Q: What makes this site hard to bind? The target is an expansin-like CBD domain-containing protein from an Actinomycetes bacterium, and the binder is an antibody Fv, with chains marked H: and L: and each numbered straight through from 1.

Target sequence: MRYTMNGIPGLNRLTVISNSRWPVKQVSIKGTNTGWLPMLRDVGMTFTTAALLEGQALSIKVVDTHDRTVTSNDVFPANWSFGQTATAPGF

Starting design: VH: QVQLVQSGAEVKKPGSSVKVSCKASGGSFSNDMISWVRQAPGQGLEWMGGIVPTLGLANYAQKFQGRVTITADESTSTAYMELSSLRSEDTAVYYCARTPTQYGGWYFDVWGQGTTVTVSS VL: QSVLTQPPSVSEAPRQRVTISCSGSSSNIGFFAVNWYQQLPGKAPKLLIYYNNKRPSGVSDRFSGSKSGTSASLAISGLQSEDEADYYCAALDLRLLGIVFGGGTQLTVL

Modelled complex:
């Protein structure tokens, strides 16, 4: 899994490059100060949320159209910045 | 209840800069964003940028990138907007406004009274 | 030209109902919630509707908002002379990475 975080504080745009055979159905994100937040698909593999996530380690959950799930815990460290790419084990 | 109180009206010459202050009273900034919105005479509202004071992170509308600097002093609960290289088109009322962004809303629930900036030769 | 399109003016008789339209795109209204602001003459804007259809405390239930696709609407029922103001829609824009406003609509109560 490869994730790139773009946007501004309070508006996050996550690009997801998945290794699943099947399309991505759902993406969720969690900061250390939040619960799991569903992300809205913009176009293609870009997903957004209007939550303040700066200063928090971030975990990402990806569900494919065959209901297989990959959870990438703390894949972004608390000192992450916009433009950063992070990687984690795939499906 | 939080109120935003802005600095007084200013008259400036072209090419100078202006710095407007916005003080929160009755509370603190917390994790909110303080935005700056301007309104030229007889015109609509225009978002200039904002800052998250607890993080010191500012963002700017592309139109104002390079001319505007938004800062905050968390210890005094005061945000600042400085606009440089002033032109007559910058004559406007400048508002600060609070955006409660912590849980995903981008609406301005509290507005300052406005600061009139007049740029004239 | 404003990113969100509003009619420049609308008018209606007292006690009647008026709607103010706001047209955007998939990068703003089609994706994010719409907010509405009332600006009385010589005053700062005031939050009227947030998150498409929610009213802050102290805002009359005569004001309601809705959103469909890339368009939004503010409805005002039981029009009163105190409703004469400029009304602005606003939304976050994903491409511009900031807030965009409509051009404003001047409401006249005849």
């Amino acid at each position: 899994m490869r994730y790139t975080m773009n946007g501004i504080p309070g508006l996050n745009r996550l690009t997801v490059i998945s290794n699943s055979r099947w399309p991505v159905k759902q993406v969720s994100i969690k900061g250390t100060n939040t619960g799991w937040l569903p992300m809205l698909r913009d176009v293609g593999m870009t997903f957004t949320t209007a939550a303040l996530l700066e200063g928090q380690a971030l975990s990402i959950k990806v569900v494919d159209t065959h209901d297989r799930t990959v959870t990438s815990n703390d894949v972004f460290p608390a000192n992450w910045s916009f433009g950063q790419t992070a990687t984690a084990p795939g499906f | 209840q939080v109120q935003l109180v802005q600095s007084g009206a200013e008259v400036k010459k072209p090419g100078s800069s202006v710095k407007v202050s916005c003080k929160a009273s009755g509370g603190s900034f917390s994790n909110d964003m303080i935005s700056w919105v301007r309104q030229a005479p007889g015109q609509g509202l225009e978002w200039m940028g904002g800052i998250v004071p607890t993080l010191g992170l500012a963002n700017y509308a592309q139109k104002f990138q390079g001319r505007v600097t938004i800062t905050a002093d968390e210890s005094t609960s005061t945000a600042y907007m400085e606009l440089s290289s002033l032109r007559s088109e910058d004559t406007a009322v400048y508002y600060c406004a609070r955006t409660p962004t912590q849980y995903g809303g981008w609406y301005f629930d509290v507005w300052g009274q406005g600061t009139t900036v007049t740029v004239s030769s | 030209q404003s990113v969100l399109t509003q009619p420049p003016s609308v008018s209606e008789a007292p006690r009647q109902r008026v709607t103010i339209s706001c047209s955007g795109s998939s990068s703003n209204i089609g994706f994010f919630a719409v907010n509405w602001y009332q600006q009385l003459p010589g005053k700062a804007p005031k939050l009227l509707i947030y998150y498409n259809n929610k009213r802050p405390s102290g805002v009359s239930d005569r004001f309601s908002g809705s959103k469909s696709g890339t368009s939004a609407s503010l409805a005002i029922s039981g029009l009163q002379s105190e409703d004469e103001a400029d009304y602005y829609c606003a939304a976050l824009d994903l491409r511009l990475l900031g807030i965009v406003f409509g051009g404003g609509t001047q409401l006249t109560v005849l």

A: The site mixes two chemistries. Target Ile8, Pro9, Leu11, Pro38, Leu40 and Leu52 offer greasy surface, while target Arg13, Arg41, Asp42 and Glu54 bring charge close by. The loops also expose backbone that can take part in hydrogen bonds. A binder has to cover the first kind of surface without stranding the second. Everything here is computed, structures and outcomes alike: no design has been made or tested, so binding is only ever a prediction.

Q: The starting design is the first parent, and the model gives it no pose reliable enough to assign contacts. Round 1 puts phenylalanine in place of H:Asn59, in the second heavy-chain loop, CDR-H2. What does a ring do there?

A: It leaves the score about level, so the parent stays as it is. The new H:Phe59 does rest against target Ile8 and Pro9, as a nonpolar ring plausibly would. Perhaps losing the polar amide of asparagine offsets that gain.

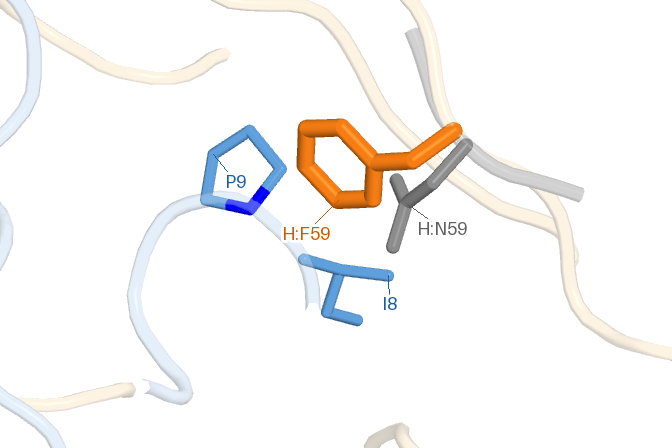
Close-up of phenylalanine in place of H:Asn59, old side chain gray, new one orange, and target Ile8 and Pro9 blue. Each close-up shows one of several predicted models, with close polar atoms joined by dashes; the text goes by what most predictions agree on, which may be fewer bonds.

Q: Round 2 turns to CDR-L3, with tyrosine in place of L:Asp93. A negative charge gives way to a larger aromatic side chain, and the parent's contacts here are still unknown. Does it help?

A: No, the edit is inferior by the score and is dropped. The variant has no dependable pose either, so contacts cannot explain the result. Loss of the negative charge may matter, but that is only a guess.

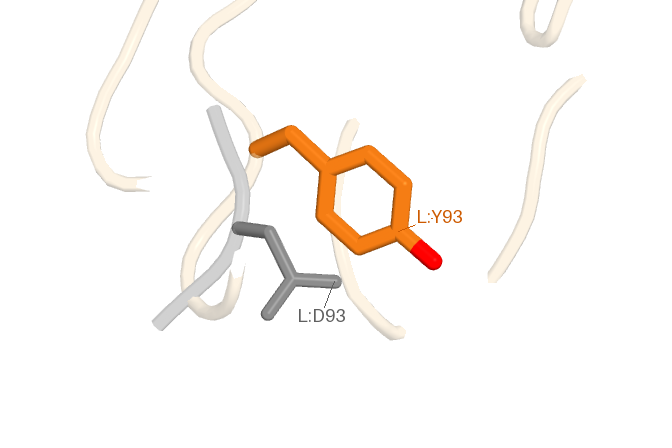
Close-up of tyrosine in place of L:Asp93, with no target residue near enough to be drawn.

Q: Round 3 places arginine in place of L:Phe32, in CDR-L1. The old side chain is aromatic and nonpolar, the new one long and positively charged. With no contacts to go on, what is the prediction?

A: Predicted affinity falls, and L:Phe32 stays. No reliable contacts appear for the arginine. A likely reason is that a charged group is a poor substitute for a ring near so much nonpolar surface.

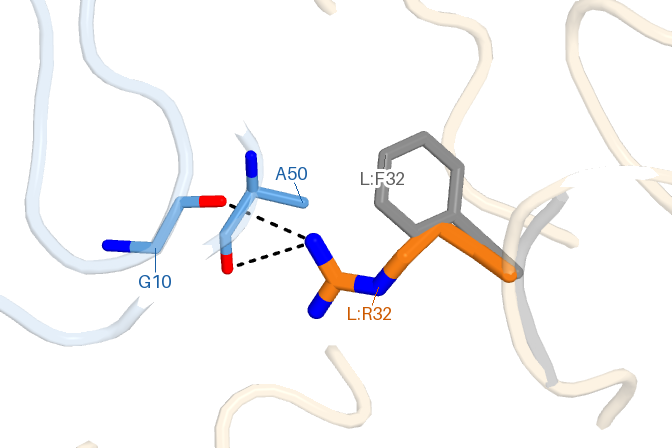
Close-up of arginine in place of L:Phe32, with the old binder laid onto the new pose and target Gly10 and Ala50 drawn.

Q: Round 4 makes two edits together: phenylalanine in place of H:Leu57, in CDR-H2, and isoleucine in place of L:Leu92, in CDR-L3. Both keep the side chains nonpolar, and neither leucine has an assigned contact. Is the pair tolerated?

A: The pair is inferior by the score, so both leucines remain. There is still no trustworthy pose, and the edits are not tested separately, so neither can be blamed. Staying nonpolar is evidently not enough for the pair; the change in side-chain shape may be what hurts.

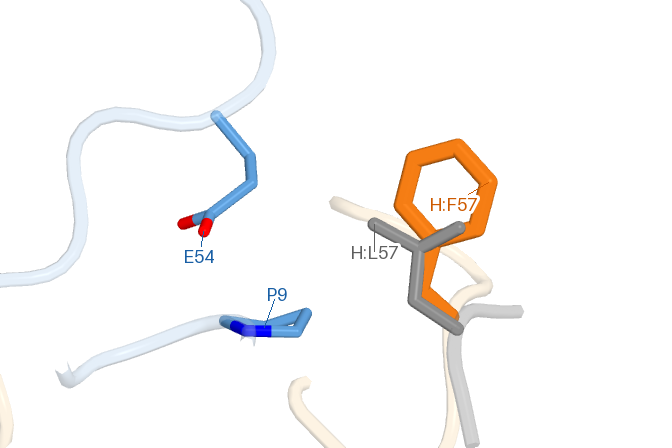
Close-up of phenylalanine in place of H:Leu57, with target Pro9 and Glu54 drawn.

Q: Round 5 is subtler: isoleucine in place of L:Leu97, also in CDR-L3. The two side chains have the same atoms, branched differently, and the leucine's contacts are unresolved. Can so small an edit register?

A: It does, and unfavorably: predicted affinity falls and the parent is unchanged. No contacts can be read for the isoleucine. Since polarity and size barely differ, side-chain shape is the likeliest cause.

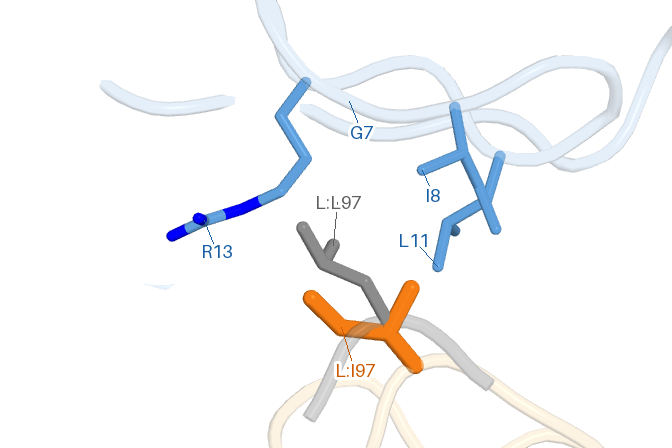
Close-up of isoleucine in place of L:Leu97, with target Gly7, Ile8, Leu11 and Arg13 drawn.

Q: Round 6 moves to CDR-H3, with phenylalanine in place of H:Trp106. The side chain stays aromatic but becomes smaller and loses the ring nitrogen. The tryptophan's contacts are not yet known. Is one ring as good as the other?

A: Not by the score, which rates the edit inferior; H:Trp106 is kept. The pose remains too uncertain to show what is lost. The smaller ring, or its inability to form a hydrogen bond, could be responsible.

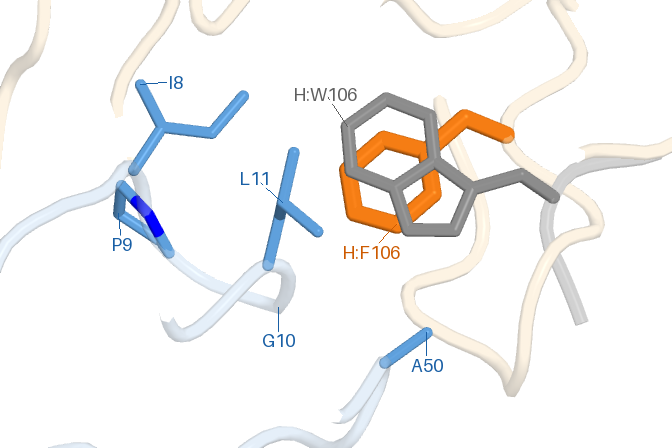
Close-up of phenylalanine in place of H:Trp106, with target Ile8, Pro9, Gly10, Leu11 and Ala50 drawn.

Q: Round 7 edits the neighbor, with tyrosine in place of H:Gly105. A residue with no side chain gains a large aromatic one, and again no contact is known beforehand. Does the loop accept it?

A: The score hardly moves, so the edit is not carried forward. No dependable contact appears for the tyrosine. Its bulk brings neither a clear predicted benefit nor a clear penalty, and the model does not show why.

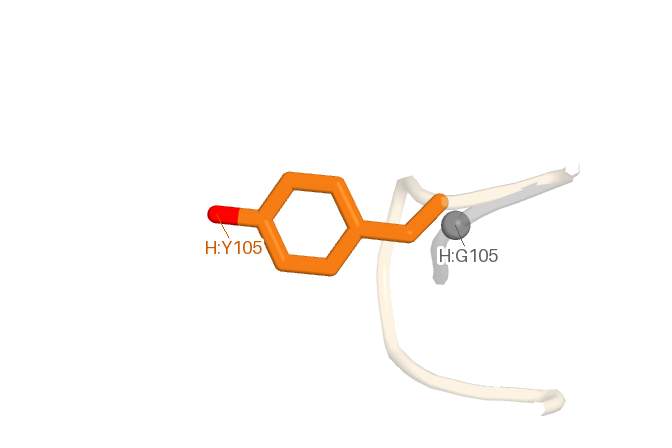
Close-up of tyrosine in place of H:Gly105, with no target residue near enough to be drawn.

Q: Round 8 goes the other way in CDR-H3: glycine in place of H:Gln102. A long polar side chain disappears, and its contacts in the parent cannot be read. What happens?

A: The edit is superior by the score, and H:Gly102 becomes part of the parent. Contacts can now be read, and the glycine lies in light touch with target Ala50 and Ala51. A residue this small may suit two small alanines better than bulky, polar glutamine.

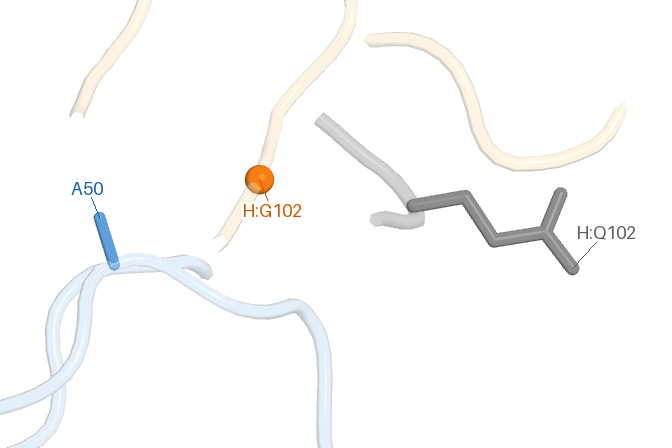
Close-up of glycine in place of H:Gln102, with the old binder laid onto the new pose and target Ala50 drawn.

Q: Round 9 starts from that new parent, with tryptophan in place of L:Phe31 in CDR-L1. The phenylalanine lies against target Leu40, Arg41 and Asp42. Does a larger ring cover them better?

A: Predicted affinity falls a long way, and L:Phe31 stays. The variant's pose is no longer dependable, so the old contacts cannot be counted on. Tryptophan is also aromatic, so its extra size is the likelier problem.

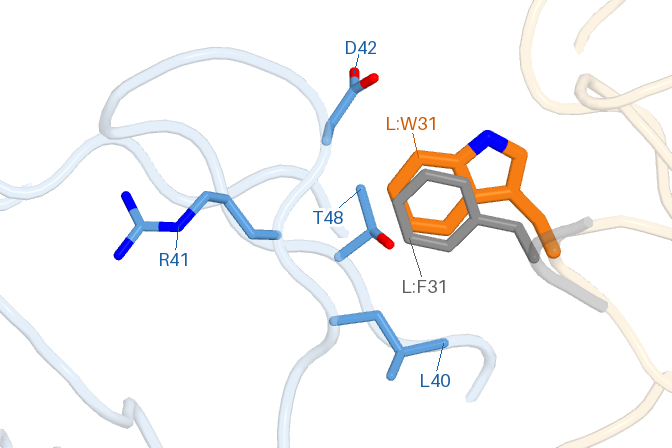
Close-up of tryptophan in place of L:Phe31, with target Leu40, Arg41, Asp42 and Thr48 drawn.

Q: Round 10 pairs glutamate in place of H:Tyr103, in CDR-H3, with asparagine in place of L:Leu94, in CDR-L3. The tyrosine lightly touches target Pro38, Thr49 and Ala50; the leucine sits against target Asp42. What do two more polar side chains do?

A: Together they are far inferior by the score, and neither is kept. No reliable contacts remain at either position. Swapping nonpolar surface for charge and polarity is a plausible cause, but the round cannot say which edit does the harm.

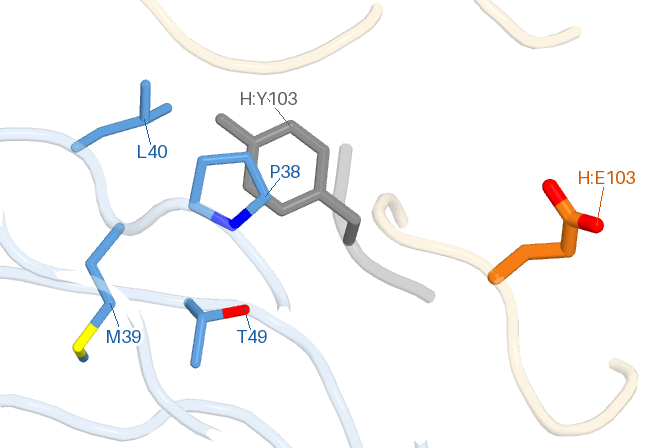
Close-up of glutamate in place of H:Tyr103, with the variant laid onto the earlier design's pose and target Pro38, Met39, Leu40 and Thr49 drawn.

Q: Round 11 tries tyrosine in place of H:Gly105 again, now joined by methionine in place of L:Leu92. In the current parent the glycine just reaches target Ala50, and the leucine rests on target Leu11. Does the newer parent change the answer?

A: The pair is far inferior by the score, so the parent stands. Neither new residue has a trustworthy contact. The same tyrosine was neutral in the starting design, but this is a different background with a second edit, so the drop cannot be pinned on either. Perhaps the added bulk at H:105 fits poorly now that the glycine lies near the target.

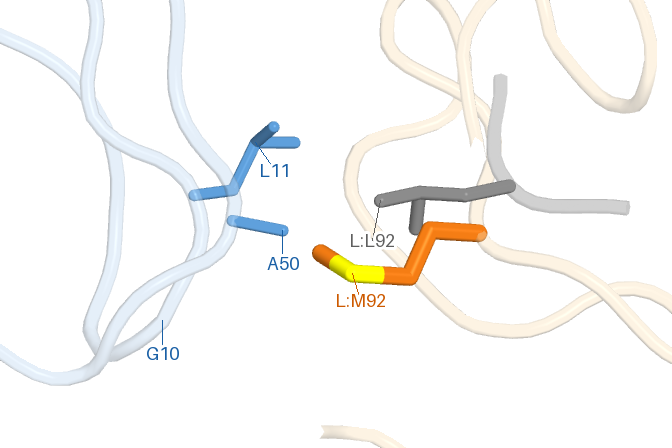
Close-up of methionine in place of L:Leu92, with target Gly10, Leu11 and Ala50 drawn.

Q: Round 12 tests H:Gly105 alone, with glutamate in its place. The glycine still makes only its slight contact with target Ala50. What does a negative charge do here?

A: Predicted affinity falls, and the glycine is retained. The glutamate has no dependable contact. A charged side chain probably gains little beside a small nonpolar alanine.

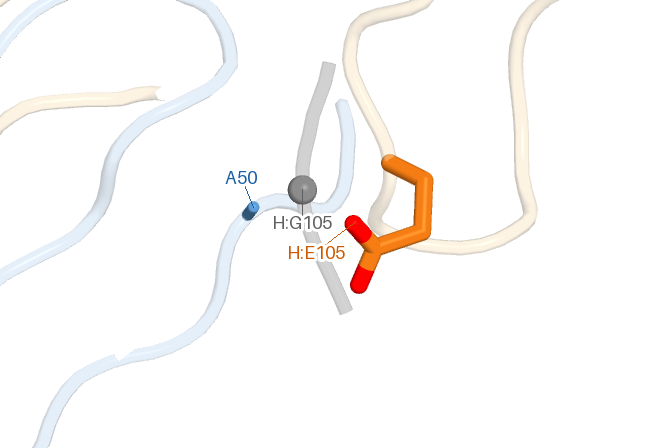
Close-up of glutamate in place of H:Gly105, with target Ala50 drawn.

Q: Round 13 isolates the CDR-L3 position, with asparagine in place of L:Leu92. The leucine covers target Leu11, one greasy side chain against another. Can a polar residue of similar size stand in?

A: The score says no, and by a wide margin; L:Leu92 stays. The contact with target Leu11 can no longer be relied on. An amide next to leucine is a poor match in polarity, which likely explains the drop.

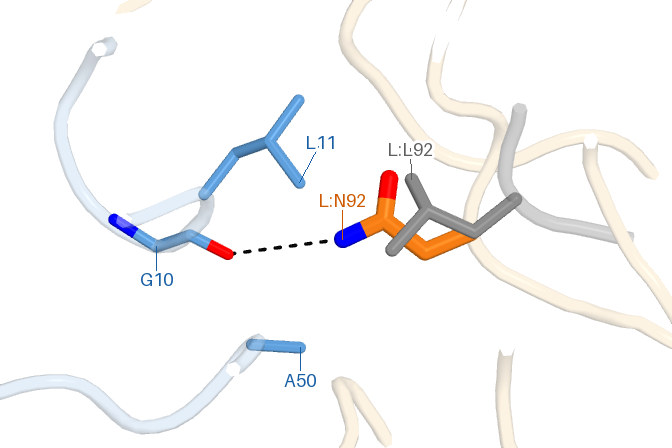
Close-up of asparagine in place of L:Leu92, with target Gly10, Leu11 and Ala50 drawn.

Q: Round 14 keeps to that position but removes the side chain, with glycine in place of L:Leu92. The contact at stake is again the one with target Leu11. Is an empty space better than a polar group?

A: It is no remedy: this edit, too, is far inferior by the score and is discarded. Glycine has no side chain to cover target Leu11, and no confident contact replaces it. The missing nonpolar surface is the probable reason.

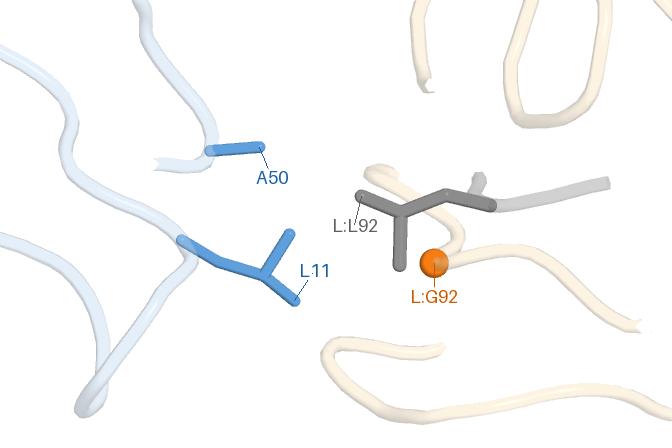
Close-up of glycine in place of L:Leu92, with target Leu11 and Ala50 drawn.

Q: Round 15 makes two neighboring edits in CDR-H3: leucine in place of H:Gly105 and glutamate in place of H:Trp106. The glycine touches target Ala50 slightly. The tryptophan lies against target Gly10, and its side chain hydrogen-bonds to that residue's backbone. What becomes of this stretch?

A: Predicted affinity drops steeply, and both original residues stay. Neither replacement has a reliable contact. Glutamate lacks the aromatic surface of tryptophan, which may well matter, though the leucine beside it could share the blame.

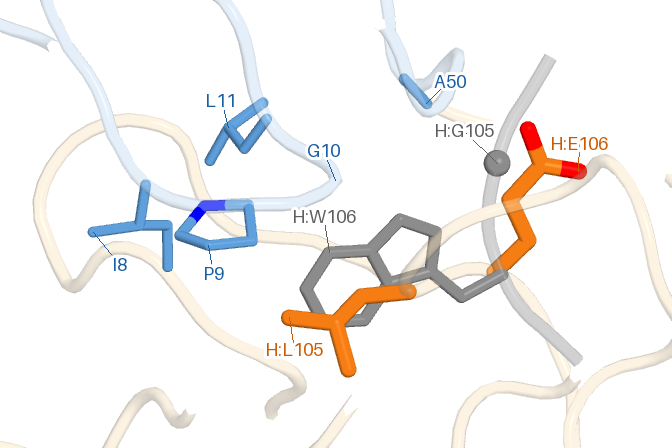
Close-up of leucine in place of H:Gly105 and glutamate in place of H:Trp106, with target Ile8, Pro9, Gly10, Leu11 and Ala50 drawn.

Q: Round 16 returns to CDR-H3 with phenylalanine in place of H:Tyr103. The ring stays and only the hydroxyl goes. The tyrosine makes light contact with target Pro38, Thr49 and Ala50. Does one polar group matter?

A: It seems to: the edit is superior by the score, and H:Phe103 joins H:Gly102 in the parent. The new ring sits more firmly against target Pro38, and elsewhere H:Leu55 now meets target Gly55. Without its hydroxyl, the ring is probably a better partner for nonpolar proline.

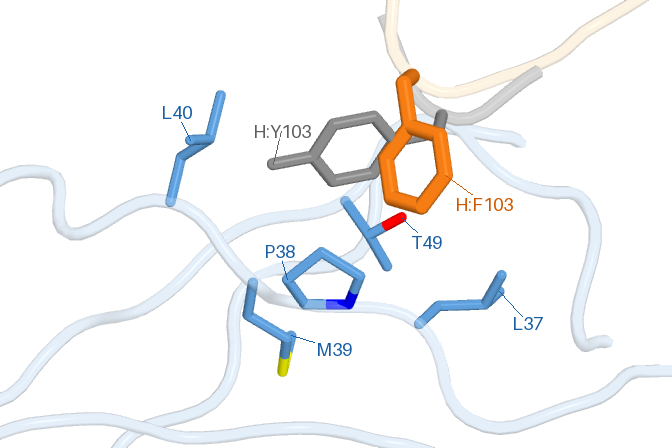
Close-up of phenylalanine in place of H:Tyr103, with target Leu37, Pro38, Met39, Leu40 and Thr49 drawn.

Q: Round 17 puts proline in place of the new H:Phe103. The side chain stays nonpolar but is smaller and has no aromatic ring. The phenylalanine it replaces lies against target Pro38. Is being nonpolar enough?

A: Not here: the edit is inferior by the score, and H:Phe103 is kept. The proline meets target Thr34 and Leu37 instead, and other contacts rearrange. H:Val52 trades target Leu52 for Pro9, and H:Leu55 and H:Leu57 lose target Gly55 and Glu54. Meanwhile, the H:Gly102 backbone gains a hydrogen bond with the target Leu52 backbone, and L:Phe32 reaches target Ala50. The smaller, non-aromatic side chain is probably a weaker anchor.

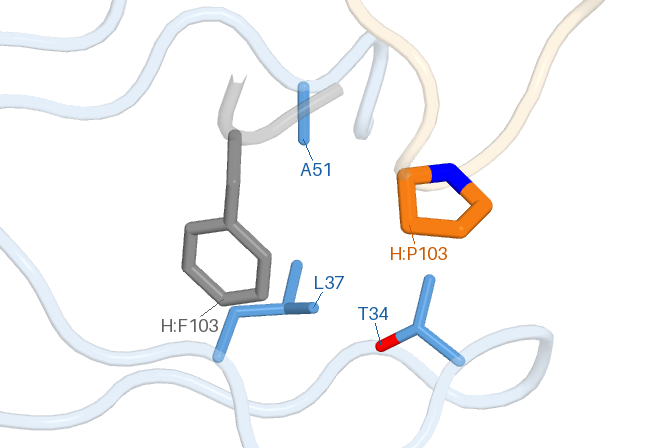
Close-up of proline in place of H:Phe103, with the old binder laid onto the new pose and target Thr34, Leu37 and Ala51 drawn.

Q: Round 18 combines isoleucine in place of H:Val52, in CDR-H2, with valine in place of L:Leu94, in CDR-L3. The first position touches target Leu52, the second target Asp42. One side chain grows slightly and the other shrinks. How does the pair fare?

A: Predicted affinity rises, and both edits enter the parent. H:Ile52 now reaches target Pro9, Leu52 and Glu54, while L:Val94 touches target Asp42 and Thr48. The side chain of H:Thr101 loses its hydrogen bond to the target Leu52 backbone, but L:Arg95 no longer crowds the like-charged target Arg13. The larger nonpolar surface of isoleucine may help, though the gain belongs to the pair and cannot be divided.

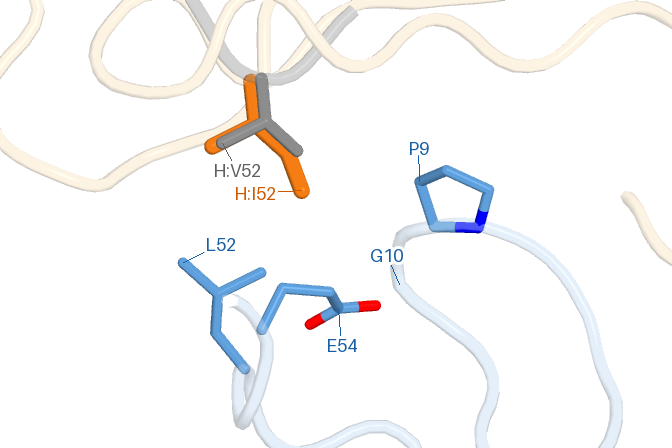
Close-up of isoleucine in place of H:Val52, with target Pro9, Gly10, Leu52 and Glu54 drawn.

Q: Which design ends up best?

A: The parent after round 18, which carries H:Gly102, H:Phe103, H:Ile52 and L:Val94. It is far superior to the starting design by the score, and its modelled interface is held with moderate confidence.

Final design: VH: QVQLVQSGAEVKKPGSSVKVSCKASGGSFSNDMISWVRQAPGQGLEWMGGIIPTLGLANYAQKFQGRVTITADESTSTAYMELSSLRSEDTAVYYCARTPTGFGGWYFDVWGQGTTVTVSS VL: QSVLTQPPSVSEAPRQRVTISCSGSSSNIGFFAVNWYQQLPGKAPKLLIYYNNKRPSGVSDRFSGSKSGTSASLAISGLQSEDEADYYCAALDVRLLGIVFGGGTQLTVL

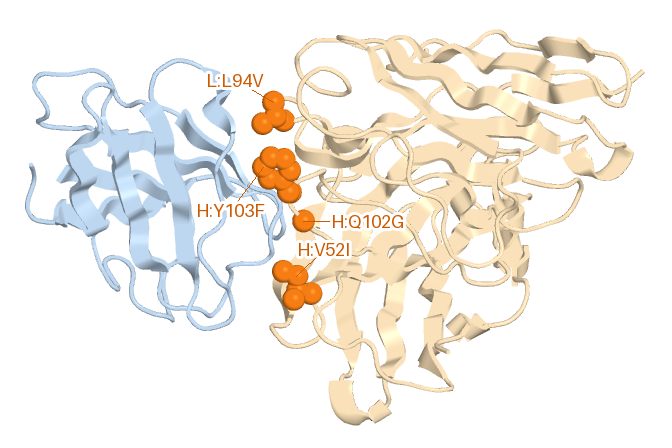
The whole final complex, with the target pale blue, the binder pale orange, and the side chains that differ from the start shown as orange spheres.

Q: What, then, does this target want from a binder?

A: The predictions favor nonpolar side chains over its greasy surface. L:Leu92 covers target Leu11, and both asparagine and glycine cost it dearly; isoleucine and methionine were tried only alongside other edits. L:Leu97, against target Ile8 and Leu11, is favored over isoleucine.

Aromatic residues need the right size and polarity. Phenylalanine is favored at L:31 over tryptophan, at L:32 over arginine, and at H:103 over tyrosine or proline. In the final model, H:Phe103 lies on target Leu40. H:Trp106 covers target Ile8 and Gly10 and hydrogen-bonds to the Gly10 backbone; phenylalanine is inferior there.

Near target Ala50, small is the safer choice. Glycine beats glutamine at H:102, where its backbone now bonds with that of Ala50. At H:105 glutamate is inferior, while tyrosine was neutral in the starting design, so bulk there remains an open question.

Polar groups are worth keeping where they have a partner. H:Asn59 bonds to the target Pro9 backbone, although phenylalanine scored level at the start, and L:Arg95 forms a salt bridge with target Asp42. L:Asp93 is best left alone, for reasons the contacts do not show. H:Ile52 and L:Val94 are favored as a pair, with their separate shares unknown.

What to avoid, on these predictions, is charge or polarity in place of nonpolar contact, and the assumption that any greasy side chain will do.